The target is the transposon-encoded protein TnpV from Tumebacillus, with this sequence: MNEFNQSPFTEAFAYDTRLGIYVLRPDLHWGQFSEADQKRIGSKWVLICSALTDRVADLEVQMMDALERMYSAKDEEEMHQLNNEMMEYASIACDLNILARKVYDDLAKAHF

The starting binder is a nanobody, numbered sequentially along its chain: QVQLVETGGGSVQAGDSLTLSCAASERTSTIMMVGWYRQVPGKEREPVAALKVEDGKTNYADSVEGRFTISRDNAKNTMYLRMSSLKPEDTAVYYCAAWIRTASDYLLFYWGQGTQVTVSS

A model of the two together, with the target as the first chain:
């Protein structure tokens, strides 16, 4: 058994399949962790924040691709499907931005 | 797409000073919080210093407090890490990271590409 088998990272974060990133479990509060665990989780959380930004950038590319394909859509069914894809991507990006704001606020409170 | 650009890395001797710079590529974006992180190969990135732009509050890792200073240039959209009394233990790749309000009013977290700092005995 290696020394990090009980990592607080894996207990503090859960993968959100819709958002496509790890997020802090909703029942946890930053202040409940020890100082050492806050440092360990904080460094990993910052990397997850970078993944959040990358996810938003990917969704923006996907939305632009769907828009481009709509210009060459051959029937109304294809147009409708592409519009639904674009709307879902935009919805996920919006939710990611809301999450990012909450993470920012929590980190600012924790460290300043 | 916003990009952070670090400059100022290099090789120096123990006891020397070095100043790192970080600038955002997009002029219409607003830096809300900036941090410096460092990474030694095989280890996780660790926080070094952070600055909350709104009120100027700072935070430093214990290992660098008193030796490093994070600041910003109000006339330019540039953030700095002044490193003095450098030790071989400070050898690492240094990354600027920032929370930025983009022109589209998204609040997102960005990393720079990193700059090497090497401190010889």
């Amino acid at each position: 058994m290696n020394e990090f088998n009980q990592s607080p990272f894996t207990e503090a974060f859960a993968y959100d399949t819709r958002l496509g990133i790890y997020v802090l479990r909703p029942d946890l509060h930053w202040g409940q962790f020890s100082e050492a665990d806050q440092k360990r989780i904080g460094s990993k959380w910052v990397l997850i924040c970078s993944a959040l930004t990358d996810r938003v950038a990917d969704l923006e590319v996907q939305m632009m691709d769907a828009l481009e394909r709509m210009y060459s859509a051959k029937d109304e069914e294809e147009m409708h499907q592409l519009n639904n894809e674009m709307m879902e991507y935009a919805s996920i990006a919006c939710d990611l931005n809301i999450l990012a704001r909450k993470v920012y606020d929590d980190l600012a409170k924790a460290h300043f | 797409q916003v990009q952070l650009v670090e400059t100022g890395g290099g090789s120096v001797q123990a006891g020397d000073s070095l100043t790192l710079s970080c600038a955002a590529s997009e002029r219409t974006s607003t830096i809300m919080m900036v941090g410096w992180y460092r990474q030694v190969p095989g280890k996780e990135r660790e926080p070094v210093a952070a600055l909350k732009v709104e009120d100027g509050k700072t935070n430093y890792a214990d290992s660098v407090e008193g030796r490093f200073t994070i600041s910003r240039d109000n006339a330019k959209n540039t953030m700095y890490l002044r490193m003095s009394s450098l030790k071989p233990e400070d050898t690492a790749v240094y990354y600027c990271a920032a929370w930025i309000r983009t022109a589209s009013d998204y609040l997102l977290f960005y990393w720079g590409q990193g700059t090497q700092v090497t401190v010889s005995s």

All the structures and binding effects we discuss are computed predictions, not measurements.

We begin with two replacements in the binder's CDR2, K57R and T58P. Computed binding goes down sharply. In the starting design, K57 rests against target F112, the last residue of that chain, and T58 only grazes it. The variant has no reliable pose, so its contacts are unknown. Proline may distort the backbone, or arginine may suit this spot poorly. The starting sequence remains our working design.

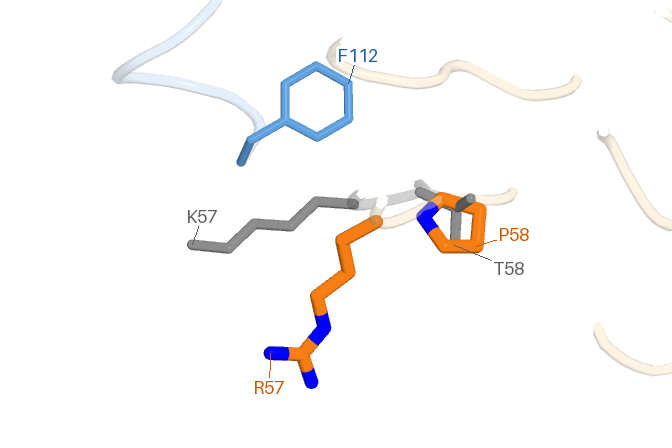
K57R and T58P are laid onto the earlier design's pose beside target F112, with old side chains in gray, new ones in orange and target residues in blue. These views use one predicted model apiece and draw its polar contacts as dashes; the text follows the consensus of the predictions, so the two can differ.

In CDR3, we try L108P with F109I, and the result is a large predicted loss. Binder L108 lies against T53 and V56 on a target helix, while F109 touches target C49 and hydrogen bonds to T53 through its backbone. The variant cannot be placed with confidence. A proline next door could disturb that bond, though losing the aromatic ring may matter too.

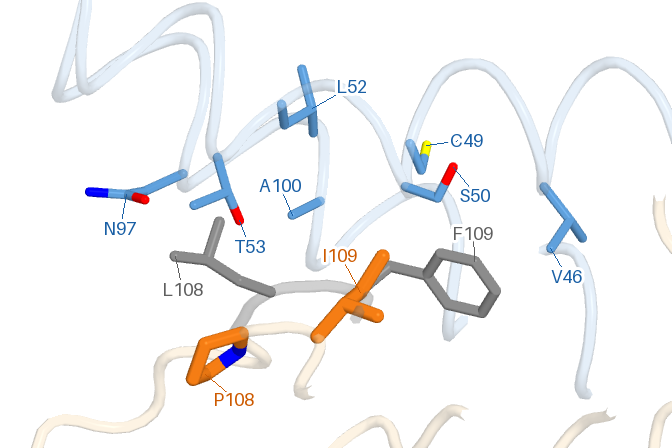
L108P and F109I are shown with target V46, C49, S50, L52, T53, N97 and A100.

Now take L51N in CDR2 with Y110N in CDR3. Computed binding falls a long way. Binder L51 only brushes target F112, and Y110 leans on target T53; where the asparagines would sit is uncertain. Both replacements remove nonpolar surface, which might cost packing at the interface or within the nanobody itself.

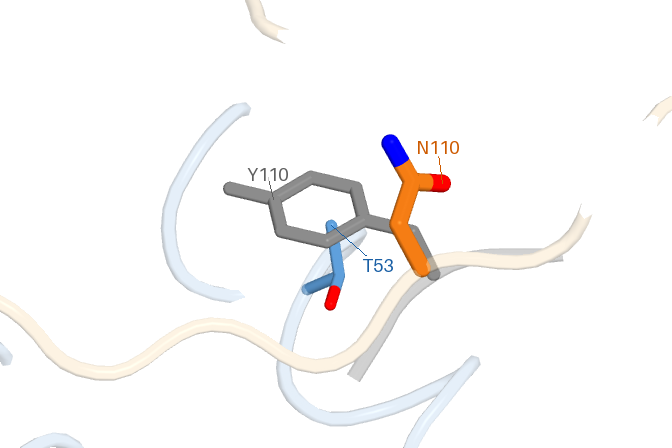
Y110N is shown beside target T53.

What about L108N alone? It brings a large predicted loss, and no dependable pose. Asparagine is close to leucine in size but polar, so I infer that the patch formed by target T53 and V56 prefers a hydrophobic partner. An amide there would have to shed water, perhaps with no hydrogen bond in return.

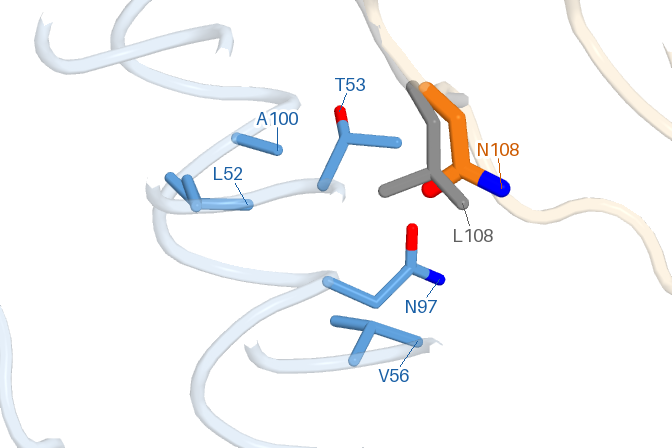
L108N is laid onto the earlier design's pose among target L52, T53, V56, N97 and A100.

The next variant pairs T28S in CDR1 with L107Y in CDR3, and computed binding goes up. Binder position 28 makes no consistent contact before or after. Binder L107 sits against target R101 and Y104, with a backbone hydrogen bond to target N97. Tyrosine keeps all of this and also reaches target A100. Its broad ring plausibly covers the helix better, although the two replacements are not tested separately. Both enter the working design.

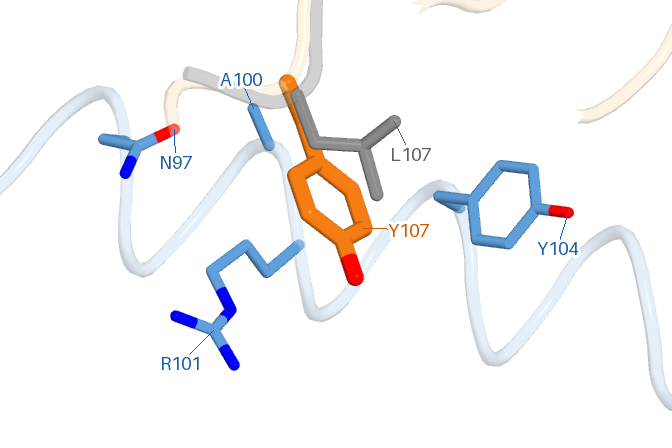
L107Y is shown with target N97, A100, R101 and Y104.

From there we make T30I in CDR1 and Y106T in CDR3. The predicted loss is large. Binder position 30 has no lasting contact with the target in either form, and position 106 touches target N97 as both tyrosine and threonine. The contact partners therefore don't explain the result. One possibility is that small, branched threonine covers less surface or changes the shape of the loop.

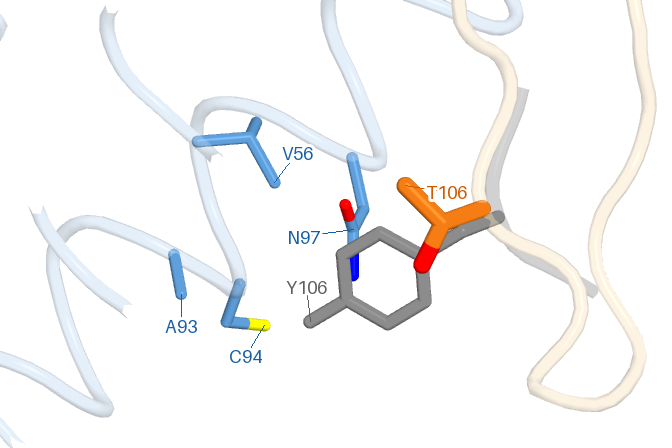
Y106T is shown with target V56, A93, C94 and N97.

With D105L and L108F, both in CDR3, computed binding drops steeply. In the working design, binder D105 forms a salt bridge with target R101 and a backbone hydrogen bond to target N97, while L108 meets target T53. No clear pose emerges for the variant. Leucine cannot supply the charge, and phenylalanine may be too bulky at 108; either could contribute.

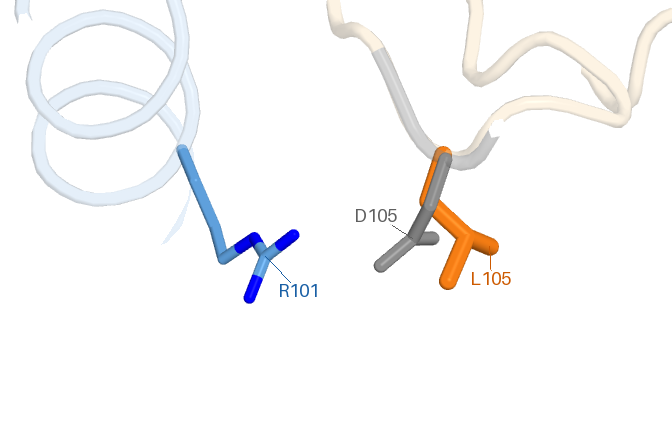
D105L is shown beside target R101.

Next is the single replacement Y107H, which sends computed binding far down. The tyrosine lies across target A100, R101 and Y104, whereas the histidine variant has no trustworthy placement. Histidine is aromatic too, but smaller and more polar, so having a ring is apparently not enough for this surface.

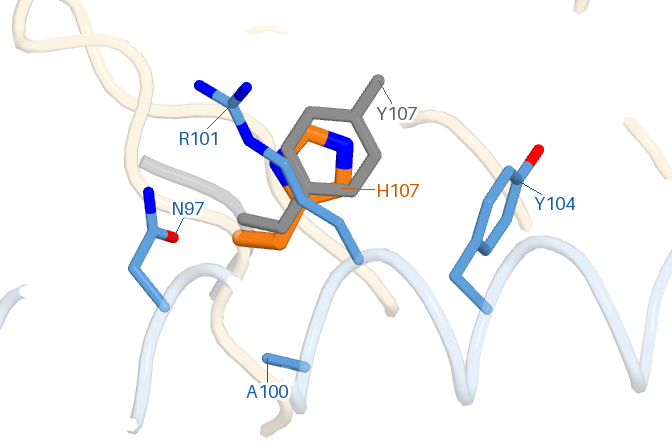
Y107H is shown with target N97, A100, R101 and Y104.

One position earlier in the loop, we try Y106W and get a predicted gain. The tyrosine touches target N97; tryptophan holds that contact and extends to target A93, one helical turn away. Because this replacement comes alone, we can give it the credit. The likely reason is that the larger ring system covers nonpolar surface around the small alanine. W106 joins the working design.

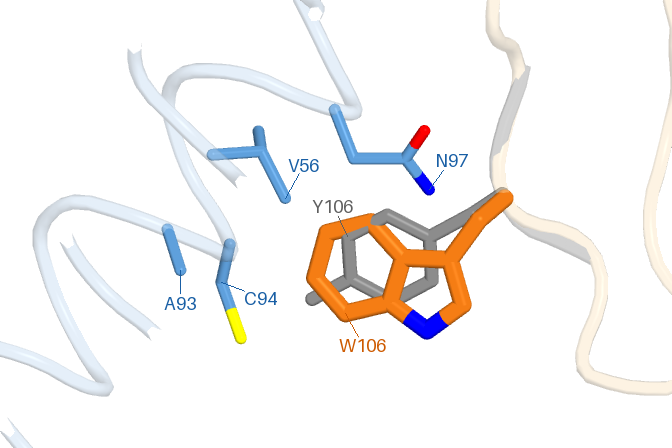
Y106W is shown with target V56, A93, C94 and N97.

Combining Y107K with L108H produces a heavy predicted loss. We give up the tyrosine against target A100, R101 and Y104, along with the leucine against target T53, and the new arrangement is uncertain. Lysine would bring a positive charge near target R101, and histidine would add polarity where asparagine has already fared poorly. We cannot separate those effects.

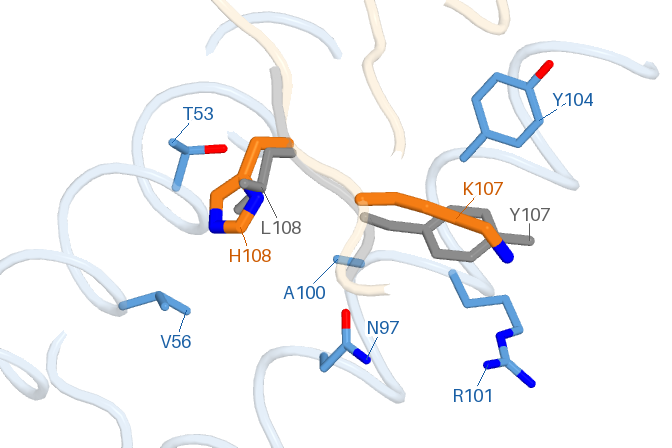
Y107K and L108H are laid onto the earlier design's pose with target T53, V56, N97, A100, R101 and Y104.

Now T30I returns, this time with N59D in CDR2. Computed binding goes up. Binder position 30 still makes no consistent contact. Binder N59 touches target H111 and hydrogen bonds to its backbone; D59 also hydrogen bonds to H111 and lies against both H111 and F112. Elsewhere, binder A50 gains contact with target H111, while the salt bridge from binder D105 to target R101 disappears.

A closer fit around the end of the target is a reasonable explanation, though N59D is not isolated. We carry both replacements forward. Since T30I is tolerated here, Y106T becomes the likelier cause of the earlier predicted loss.

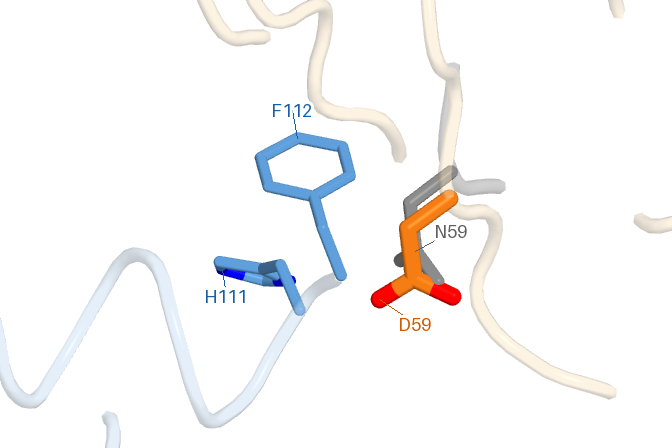
N59D is shown with target H111 and F112.

Back in CDR3, Y107F and F109R together lower computed binding greatly. In the working design, binder F109 sits among target V46, C49 and S50, with its backbone bonded to target T53. Arginine would put a charge into that uncharged patch, while phenylalanine at 107 removes the hydroxyl from the ring lying on target R101 and Y104. Without a reliable pose or separate tests, we cannot say whether that hydroxyl matters.

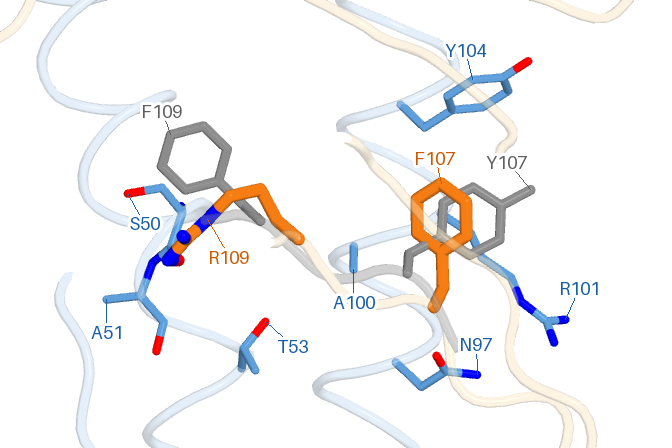
Y107F and F109R are shown with target S50, A51, T53, N97, A100, R101 and Y104.

We then pair M32R in CDR1 with Y107W, for a large predicted loss. Binder M32 and Y107 both touch target Y104, so this variant changes two partners of the same ring. Its pose is unresolved. The added charge at 32 or the added bulk at 107 could spoil that shared packing.

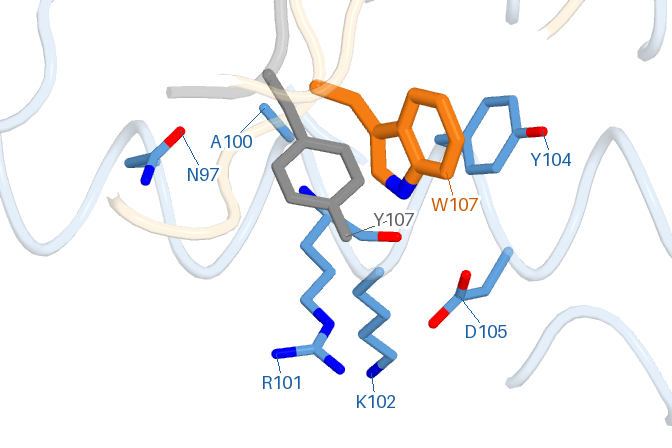
Y107W is laid onto the earlier design's pose with target N97, A100, R101, K102, Y104 and D105.

Consider M33P in CDR1 with A50G in CDR2. Computed binding goes down by a wide margin. Binder M33 spans the target's Y104, L107 and F112, and binder A50 touches target H111. The variant offers no dependable contacts to compare. Both replacements shorten a side chain and alter backbone freedom, so lost packing and a changed backbone shape are both plausible.

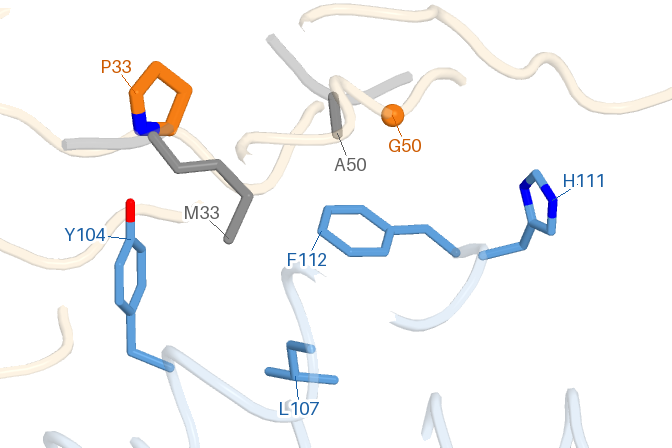
M33P and A50G are shown with target Y104, L107, H111 and F112.

Another variant combines D59Y with Y107L, which restores the original leucine. The outcome is a steep predicted loss. Binder Y59 still touches target H111 and F112 but lacks the hydrogen bond. The leucine keeps target R101 and Y104 but loses A100 and the backbone bond to N97.

The changes spread further. Binder D105 also loses its bond to target N97, binder A50 leaves target H111, and binder R101 comes close to the like-charged target R101. Binder M33 trades target L107 for A108, and binder W99 picks up target V103. This suggests a shifted interface with poorer hydrogen bonding, which we cannot assign to either replacement alone.

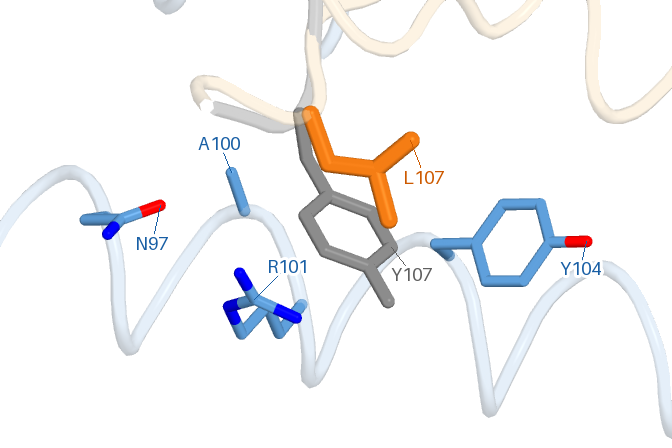
Y107L is shown with target N97, A100, R101 and Y104.

With Y107N by itself, computed binding falls sharply, and the nanobody has no well-defined placement. A short amide probably cannot cover target A100, R101 and Y104 as tyrosine does. That agrees with the histidine result: smaller, more polar side chains seem a poor match here.

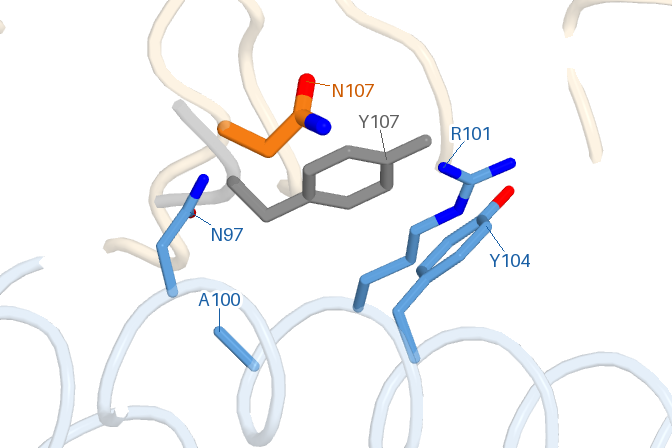
Y107N is laid onto the earlier design's pose with target N97, A100, R101 and Y104.

We also try K57R without T58P, and see a large predicted loss. Like lysine, the arginine rests on target F112, and it adds a hydrogen bond to that residue's backbone. Binder M33 gains target A108, and binder D105 regains its salt bridge with target R101, while framework residue W111 loses contact with target L47. These contacts don't readily explain the drop. A conservative replacement can add attractive-looking interactions and still lower computed binding.

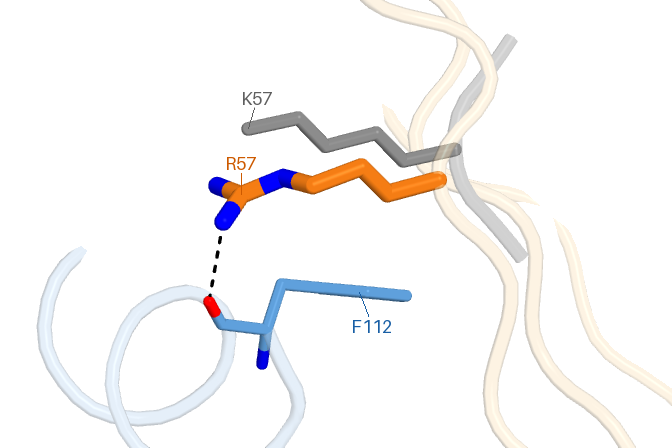
K57R is shown beside target F112.

The best design overall carries T28S, T30I, N59D, Y106W and L107Y. Its computed binding is far above that of the start, and its interface is predicted with confidence.

Here is its sequence: QVQLVETGGGSVQAGDSLTLSCAASERSSIIMMVGWYRQVPGKEREPVAALKVEDGKTDYADSVEGRFTISRDNAKNTMYLRMSSLKPEDTAVYYCAAWIRTASDWYLFYWGQGTQVTVSS

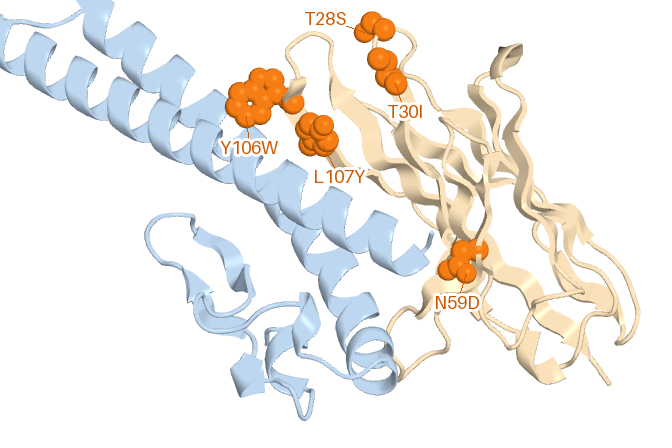
The whole final complex is shown with the target in pale blue, the binder in pale orange and the side chains that differ from the start as orange spheres.

So what does this target want from a binder? The predictions favor an aromatic, hydrophobic CDR3 spread across its helices: tryptophan at 106 against target V56, A93 and N97, tyrosine at 107 over target A100, R101 and Y104, leucine at 108 on target T53, and phenylalanine at 109 against target V46, C49 and S50. Backbone hydrogen bonds tie binder positions 105 and 107 to target N97, and 109 to target T53.

Around that core, the favored design keeps methionines at 32 and 33 on target Y104, alanine at 50 and a hydrogen-bonding aspartate at 59 beside target H111, and lysine at 57 on target F112. Binder Y37, W99 and W111 add packing on the helices, K52 touches target F112, and binder E44 pairs with target K44, though none of these is varied.

The predictions argue most directly against small polar side chains at 107 and 108, and against arginine at 57. From paired replacements, and so with less certainty, they also discourage prolines in the contacting segments, a small residue at 106, and positive charges at 32, 107 or 109.